The target is a putative Se/S carrier protein-like domain-containing protein from Clostridia, possibly just one domain of it: MEKYYLITFENSSGAMKTERYLKAQNFRLAVMPTPTYITKSCGISIRVEEEQGEKVKQLLERGETIYKNLYKKEENEMRKIL

The starting binder is a nanobody of 126 residues: QVQLVESGGGLVQAGGSLRLSCAVSGRTDGLAVLGWFRQAPGKEREFVAGINVFIDKTYVADSAKGRFTISRDNAKNSVYLQMDSLKPEDTALYYCAASEKPLRRSEFRAENFQYWGQGTQVTVSS

Computed backbone of the complex, before any changes:
């Protein structure tokens, strides 16, 4: 029963930049392939654990960082948050 | 762990130009904004220009709008301030600064920057 947040990107360059930044800000994260039901293009995504989700959401919604969308994974669904 | 080293200051006549440089080194992955502040004698440190390192969006204070341009060199971890049409009131100690927060325009205040250089003096004579 996995709950987490997923950050998607337009390209790998943006994903790498954001990953390095979030690591430097002491986020616990994992790089993973973007699920194909979200996009057919090969993509790199960043998984962030649920307890850090609100912090990540607040950071991303400011519009001053690189990302495409933010999703929340709950039980059996992936819901777009941003 | 972040070091900022300014250069390019000096004496210039009004109407002239200078280009300031700031070399950024150390743990730079956690930085979100690079910028320039200045402090004239007897005044508070004020924002001059800033750049978001993710999207290269730039911000310039109203007092410098149209005259100063901030830019980055992606490969050299350097930020520049091109100063044109200089006026005596631009005379100040210019500081390079960096923030770990991806700041919005209203947040470009000294309190939101964690790393500072030593400053480089710019003196504009009449």
């Amino acid at each position: 029963m996995e709950k987490y947040y997923l950050i998607t990107f337009e390209n790998s360059s943006g994903a790498m930049k954001t990953e390095r930044y979030l690591k430097a800000q002491n986020f616990r994260l994992a790089v993973m392939p973007t699920p194909t039901y979200i996009t057919k293009s090969c993509g790199i995504s960043i998984r962030v654990e649920e307890e850090q989700g609100e912090k990540v959401k607040q950071l991303l919604e400011r519009g001053e960082t690189i990302y495409k969308n933010l999703y929340k994974k709950e039980e059996n669904e992936m819901r777009k948050i941003l | 762990q972040v070091q900022l080293v300014e250069s390019g200051g000096g004496l210039v006549q009004a109407g002239g130009s200078l280009r300031l440089s700031c070399a950024v080194s150390g743990r730079t992955d956690g930085l979100a904004v690079l910028g320039w502040f200045r402090q004239a004698p007897g005044k508070e440190r004020e924002f001059v220009a800033g750049i978001n390192v993710f999207i290269d969006k730039t911000y310039v204070a109203d007092s410098a709008k149209g005259r100063f341009t901030i830019s980055r060199d992606n490969a050299k971890n350097s930020v520049y301030l091109q100063m044109d049409s200089l006026k005596p009131e631009d005379t100040a100690l210019y500081y390079c600064a960096a923030s770990e927060k991806p700041l919005r325009r209203s947040e470009f205040r000294a309190e939101n920057f964690q790393y500072w250089g030593q400053g480089t003096q710019v003196t504009v004579s009449s």

Residues are numbered sequentially along each chain, not by an antibody scheme. The site on the target comprises helical residues K17, T18, R20, Y21, A24, Q25, L59, E61 and R62, and loop residues E64, T65 and I66. The nanobody's CDR1 lies by target R20 and Q25, its CDR2 meets Y21 and the loop, and its CDR3 reaches from Y21 to R62. All structures and effects on binding described here are computed, and however believable, none has been measured. Each design makes one or more swaps in the baseline, the best binder so far, and is compared with it.

What does N52R do in CDR2? It comes out far behind in the prediction. N52 hydrogen-bonds to both the side chain and the backbone of target E64, while the arginine design has no reliable pose. Opposite charges might seem a good match, but arginine is probably too long to stand in for the compact amide.

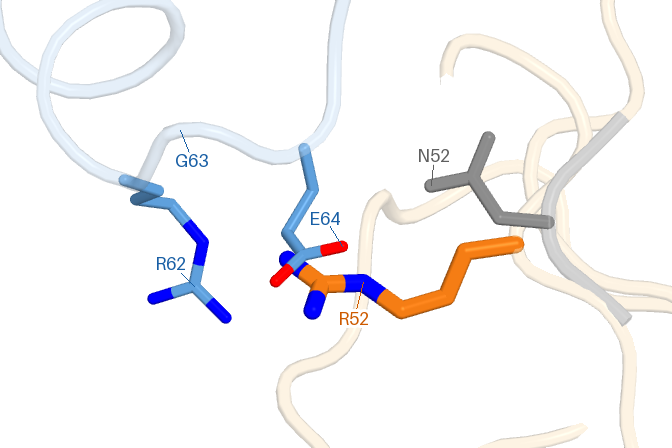
N52R, overlaid on the baseline pose, near target R62, G63 and E64, with the old side chain gray, the new one orange and target residues blue. The close-ups each come from a single predicted structure, whose polar contacts are dashed; only those that persist from model to model count as bonds in the text.

How does F54Y/E100T/K101H fare? The prediction puts it far behind. In the baseline, F54 rests against target Y21, T65 and I66, the backbone of E100 hydrogen-bonds to Y21, and K101 only grazes that tyrosine. The new design cannot be placed with confidence, and this result alone cannot apportion the loss among the swaps.

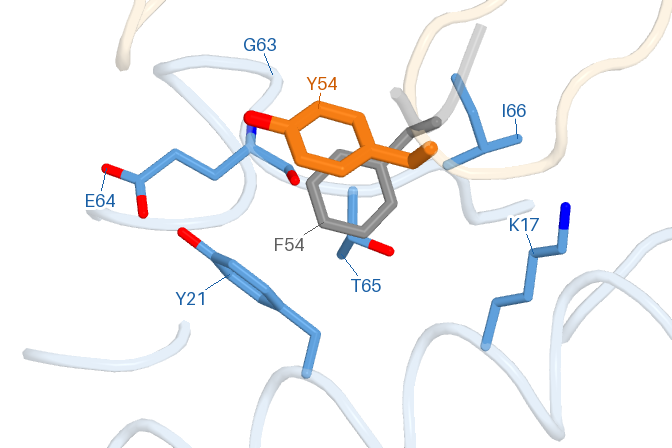
F54Y among target K17, Y21, E64, T65 and I66.

What about G30A in CDR1? This design also falls far behind in the prediction. The backbone of G30 hydrogen-bonds to target Q25, and with alanine no dependable pose emerges. An added methyl group restricts the shapes a backbone can take, but the contacts do not explain so large a drop.

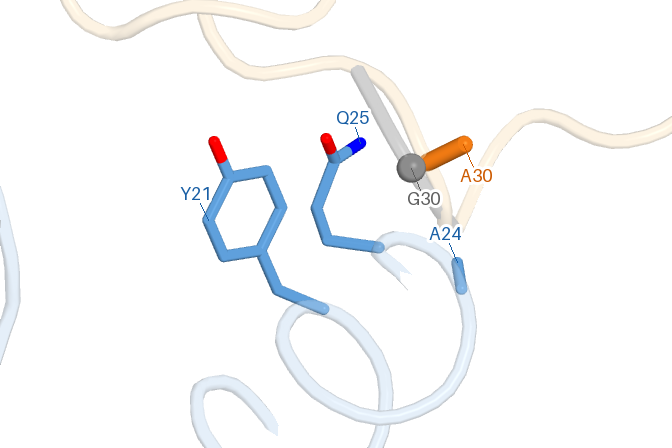
G30A, overlaid on the baseline pose, beside target Y21, A24 and Q25.

Where does D29E/V53T/K101L land? It comes out ahead in the prediction and becomes the baseline. E29 leans on target R20 as D29 did, and L101 brushes Y21 as the lysine did. Where V53 hardly reached target K17, T53 hydrogen-bonds to it, and the binder's F54 now packs against K17 too. Better engagement of that lysine is a plausible reason, though the swaps share the credit here.

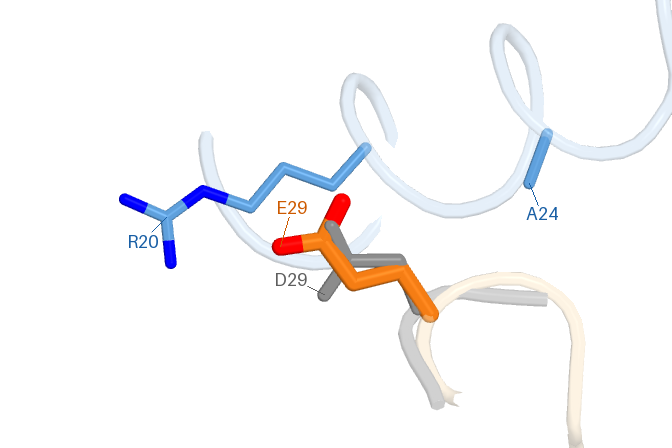
D29E next to target R20 and A24.

What does G30A do on this baseline? This time it finishes ahead in the prediction, and it is carried forward. A30 keeps the backbone hydrogen bond to target Q25, and the binder's E100 gains a bond to the same glutamine. Perhaps alanine steadies CDR1 in these altered surroundings. A swap's predicted effect can evidently depend on the rest of the sequence.

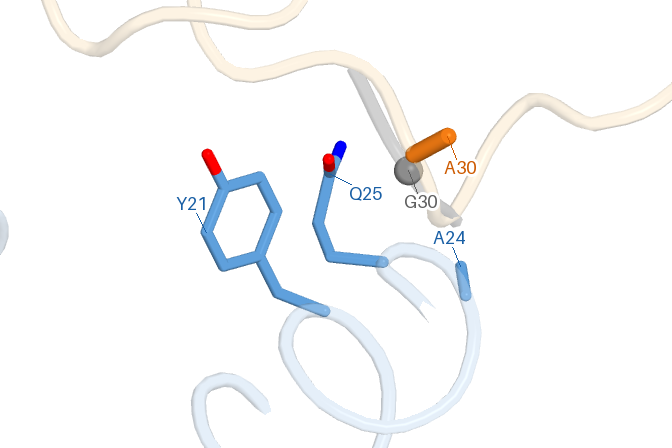
G30A beside target Y21, A24 and Q25.

How does A30Y/F54T/E100W compare? It trails far behind in the prediction, with no trustworthy pose. A30 and E100 both hydrogen-bond to target Q25, and F54 nestles among K17, Y21, T65 and I66. Large rings may crowd the space around Q25 while threonine leaves the phenylalanine's place underfilled, but these effects cannot be separated.

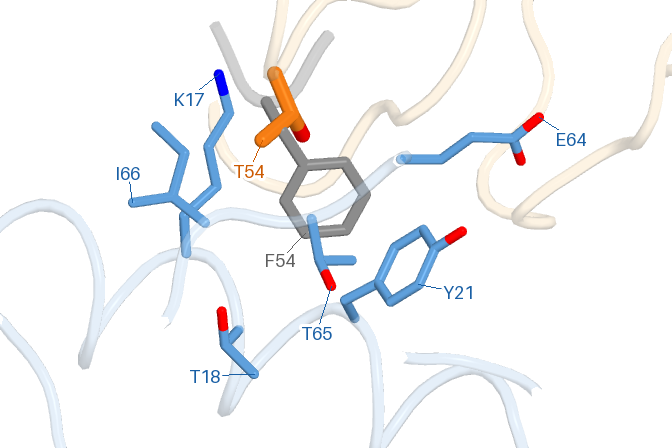
F54T among target K17, T18, Y21, T65 and I66.

What follows from P102N in CDR3? The design ends up far behind in the prediction. P102 packs against target L59, E64 and T65, and its backbone hydrogen-bonds to R62. With asparagine, the binder's placement is uncertain. Proline offers both a nonpolar surface and a constrained backbone, and losing them together is a likely cause.

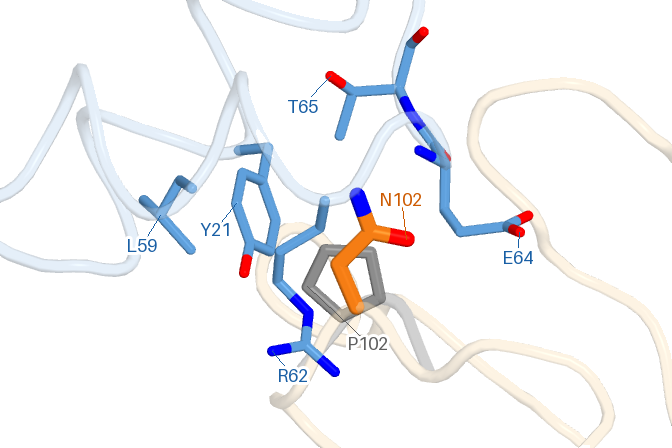
P102N, overlaid on the baseline pose, near target L59, R62, E64 and T65.

What does F54Y do by itself? It lands far behind in the prediction. Tyrosine adds only a hydroxyl to the ring that sits among target K17, Y21, T65 and I66, yet the pose is no longer reliable. The spot may lack room for that group, or a partner to make up for the water it sheds on burial.

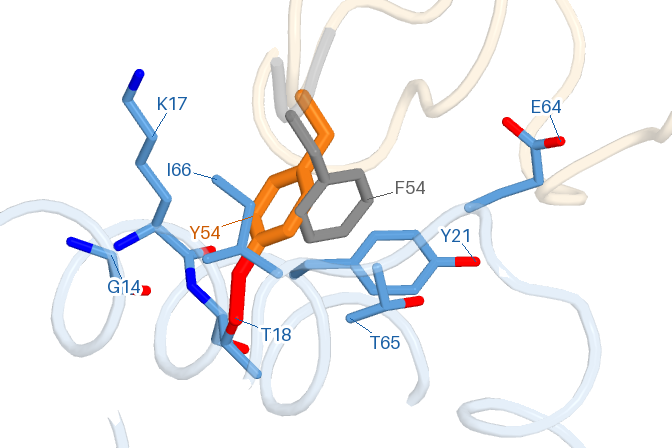
F54Y surrounded by target G14, K17, T18, Y21, T65 and I66.

How does P102L turn out? It comes out behind in the prediction, by less than P102N did. Like proline, leucine packs against target L59, E64 and T65 and keeps the backbone bond to R62. Nearby, binder R104 gains packing on R62, but L101 loses its own, and N52 gives up a hydrogen bond to E64. A nonpolar side chain seems to preserve the pose, with the bulkier leucine unsettling its neighbors.

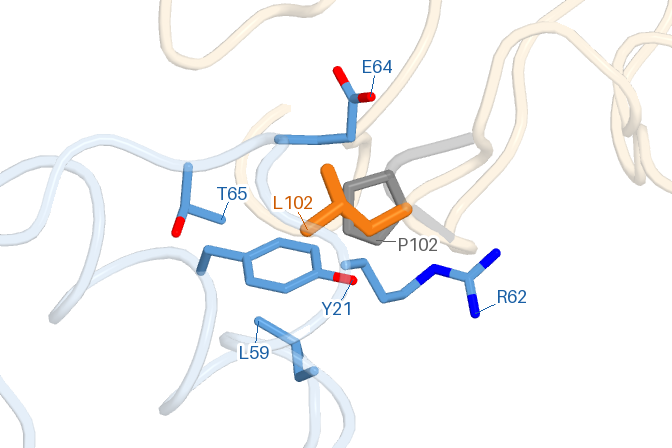
P102L near target L59, R62, E64 and T65.

What is the effect of L31Y in CDR1? The prediction places it behind the baseline. Leucine and tyrosine alike only skim target K17 and Y21, so the contacts offer no explanation.

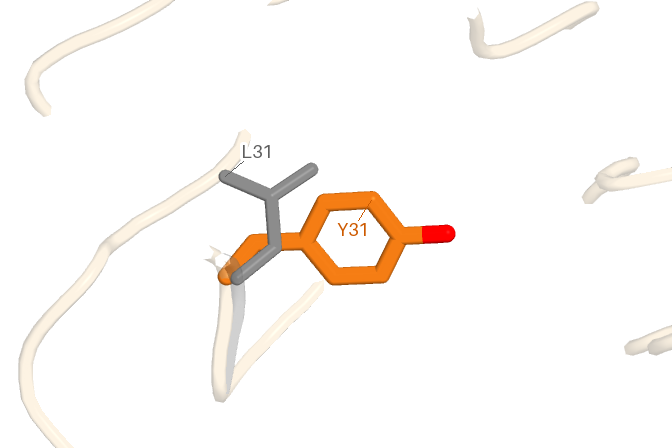
L31Y, with no target residue close enough to be drawn.

And F54Q? It drops far behind in the prediction and yields no convincing pose. Glutamine is flexible and polar, and it presumably cannot replace the flat, nonpolar face that F54 presents to target K17, Y21, T65 and I66.

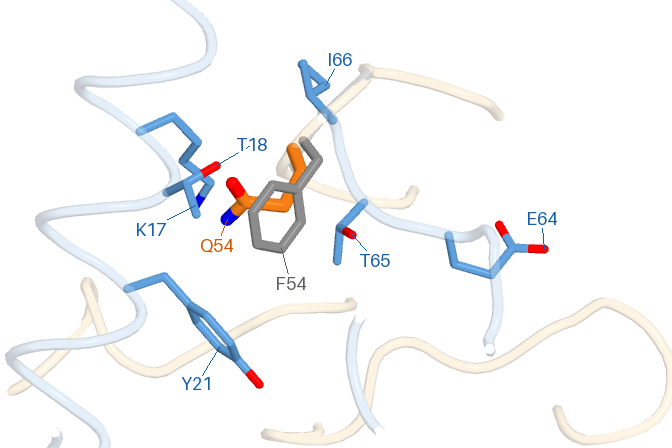
F54Q, overlaid on the baseline pose, among target K17, Y21, T65 and I66.

What comes of Y59S/P102D/L103N? The combination is far behind in the prediction, without a dependable pose. In the baseline, binder Y59 hydrogen-bonds to target E64, P102 packs against L59, E64 and T65, and L103 lightly touches R62 and E64. An aspartate between the target's leucine and glutamate looks unfavorable, in keeping with the other results at 102, but no swap is isolated here.

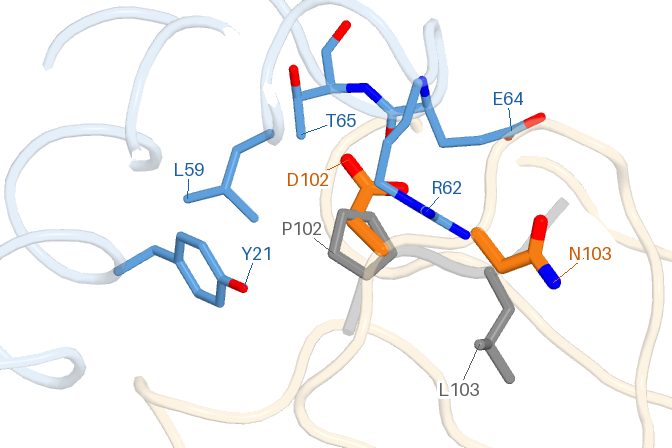
P102D and L103N, overlaid on the baseline pose, near target L59, R62, E64 and T65.

How does L103G fare? It comes out behind in the prediction. Leucine only grazes target R62 and E64, and glycine does the same while also brushing G63. Binder R104 moves away from the like charge of R62 and hydrogen-bonds to the backbone of E61, but A32 loses its packing on target Y21. Glycine may loosen CDR3 enough to outweigh the local gains.

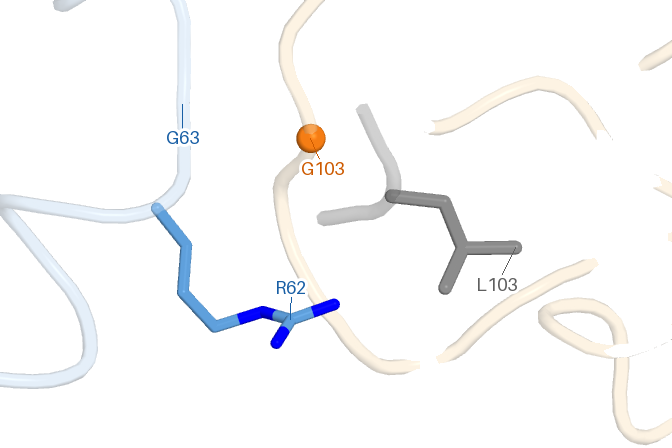
L103G beside target R62 and G63.

What does N52Y bring? The prediction leaves it far behind. Tyrosine lies against target E64 without making asparagine's hydrogen bonds to the side chain and backbone. Binder T53 also loses its bond to K17, although P102 and R104 gain packing on R62. Together with N52R, this suggests the position needs a small residue with well-placed polar atoms.

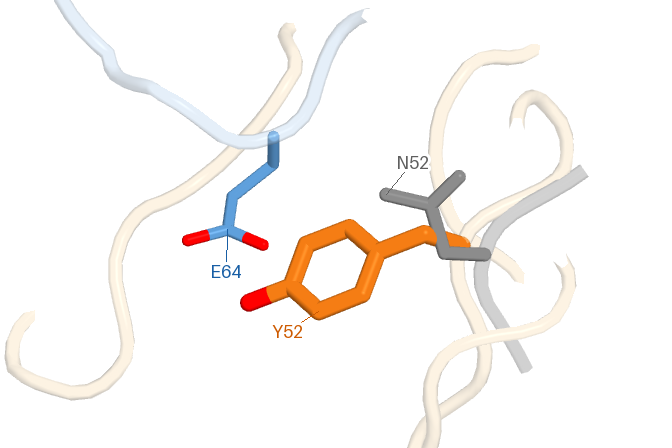
N52Y against target E64.

Where does F54D stand? It too sits far behind in the prediction, and its pose is unresolved. Aspartate could in principle pair with target K17, but it gives up the ring's packing on K17, Y21, T65 and I66. Burying a charge on this largely nonpolar patch is probably costly as well.

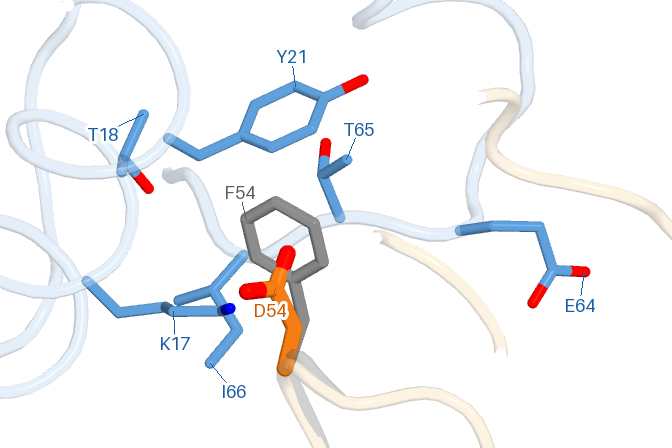
F54D, overlaid on the baseline pose, among target K17, Y21, T65 and I66.

What happens with R104E in CDR3? This design comes out far behind in the prediction. R104 lies near target R62, a like charge, so reversing it might be expected to help, yet no reliable pose results. The target's E61 and E64 are also close and could repel a glutamate. One unfavorable pair is a poor guide when the neighborhood holds both charges.

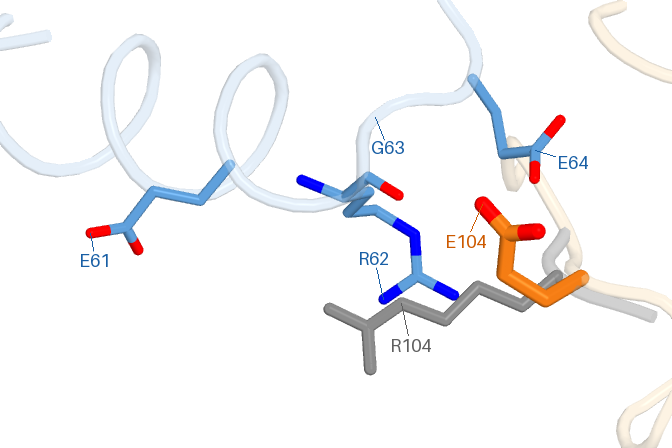
R104E, overlaid on the baseline pose, near target E61, R62 and E64.

How does L31F compare? It draws about level in the prediction, and the baseline stays. Leucine skims target K17 and Y21, whereas phenylalanine skims only K17. A ring is apparently tolerated here, which hints that the hydroxyl was the drawback of L31Y.

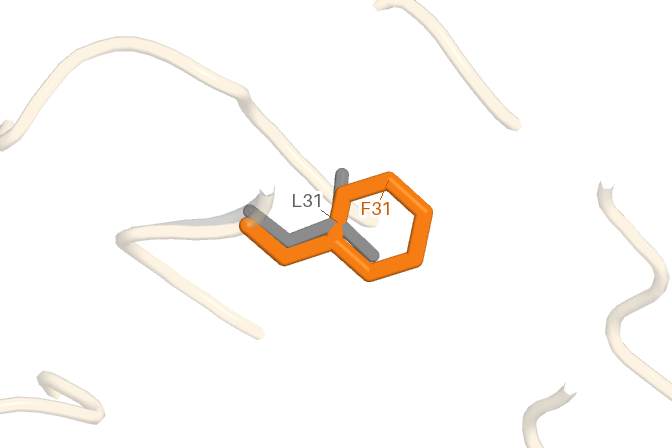
L31F, with no target residue near enough to be shown.

What does the reversal T53V do? It slips behind in the prediction. T53 hydrogen-bonds to target K17, while valine, similar in shape but lacking a hydroxyl, bonds to it only through the backbone. This isolates one swap from D29E/V53T/K101L and supports a contribution from the threonine's polar side chain.

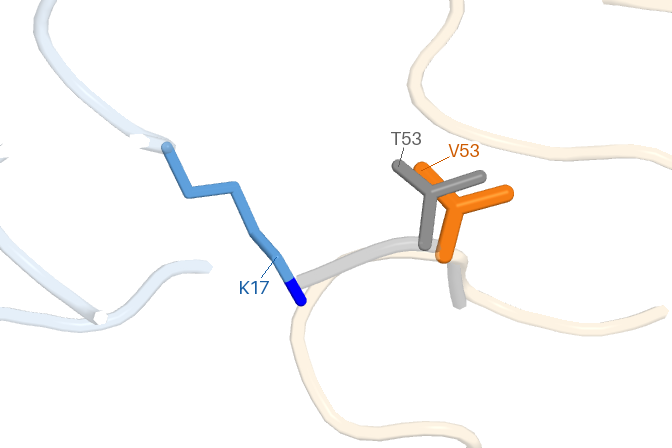
T53V beside target K17.

How does I55T in CDR2 turn out? It comes out ahead in the prediction and becomes the baseline. I55 packs against target I66, whereas threonine only just reaches I66 and E64, and binder Y59 loses its hydrogen bond to E64. These thinner contacts do not explain the gain.

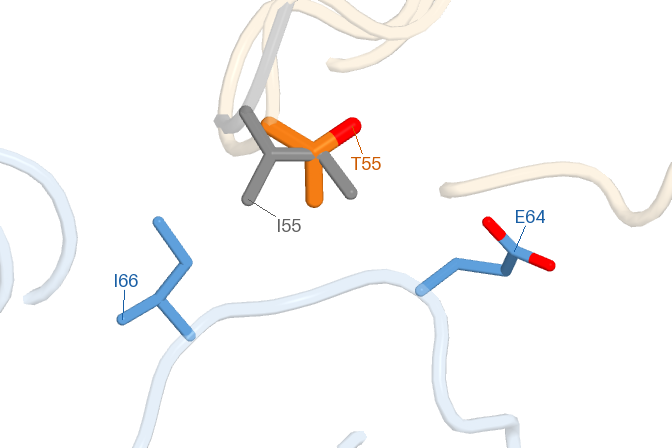
I55T near target E64 and I66.

The best design overall carries D29E/G30A/V53T/I55T/K101L and stands far ahead of the start in the prediction, with a confidently modelled interface: QVQLVESGGGLVQAGGSLRLSCAVSGRTEALAVLGWFRQAPGKEREFVAGINTFTDKTYVADSAKGRFTISRDNAKNSVYLQMDSLKPEDTALYYCAASELPLRRSEFRAENFQYWGQGTQVTVSS

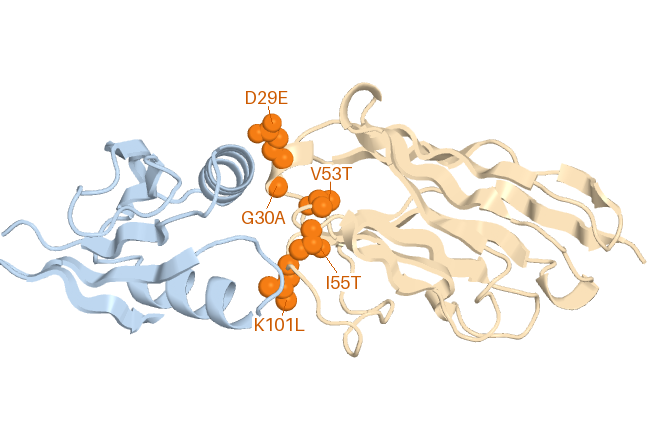
The whole final complex, with the target pale blue, the binder pale orange and side chains that differ from the start as orange spheres.

For this target, the predictions favor a core of binder F54, P102 and N52. Position 54 calls for an unadorned aromatic ring against target K17, Y21 and T65. Position 102 does best with a compact, nonpolar proline against L59, E64 and T65, and position 52 with a small amide bonding to E64.

Around that core, they favor threonine at 53 to bond with target K17, threonine over isoleucine at 55, and alanine at 30, provided the earlier swaps are present. In the final model, A30 and E100 hydrogen-bond to target Q25, and R27 to the backbone of A24. Binder E29 and E107 form salt bridges with target R20 and R62 respectively, and L101 and R104 pack against R62. Of these last contacts, only R104 is probed by a swap of its own.

The predictions argue against polar or charged replacements at 54, even tyrosine, against bulky residues at 52, and against giving up proline at 102. They also disfavor glycine at 103, glutamate at 104 and tyrosine at 31.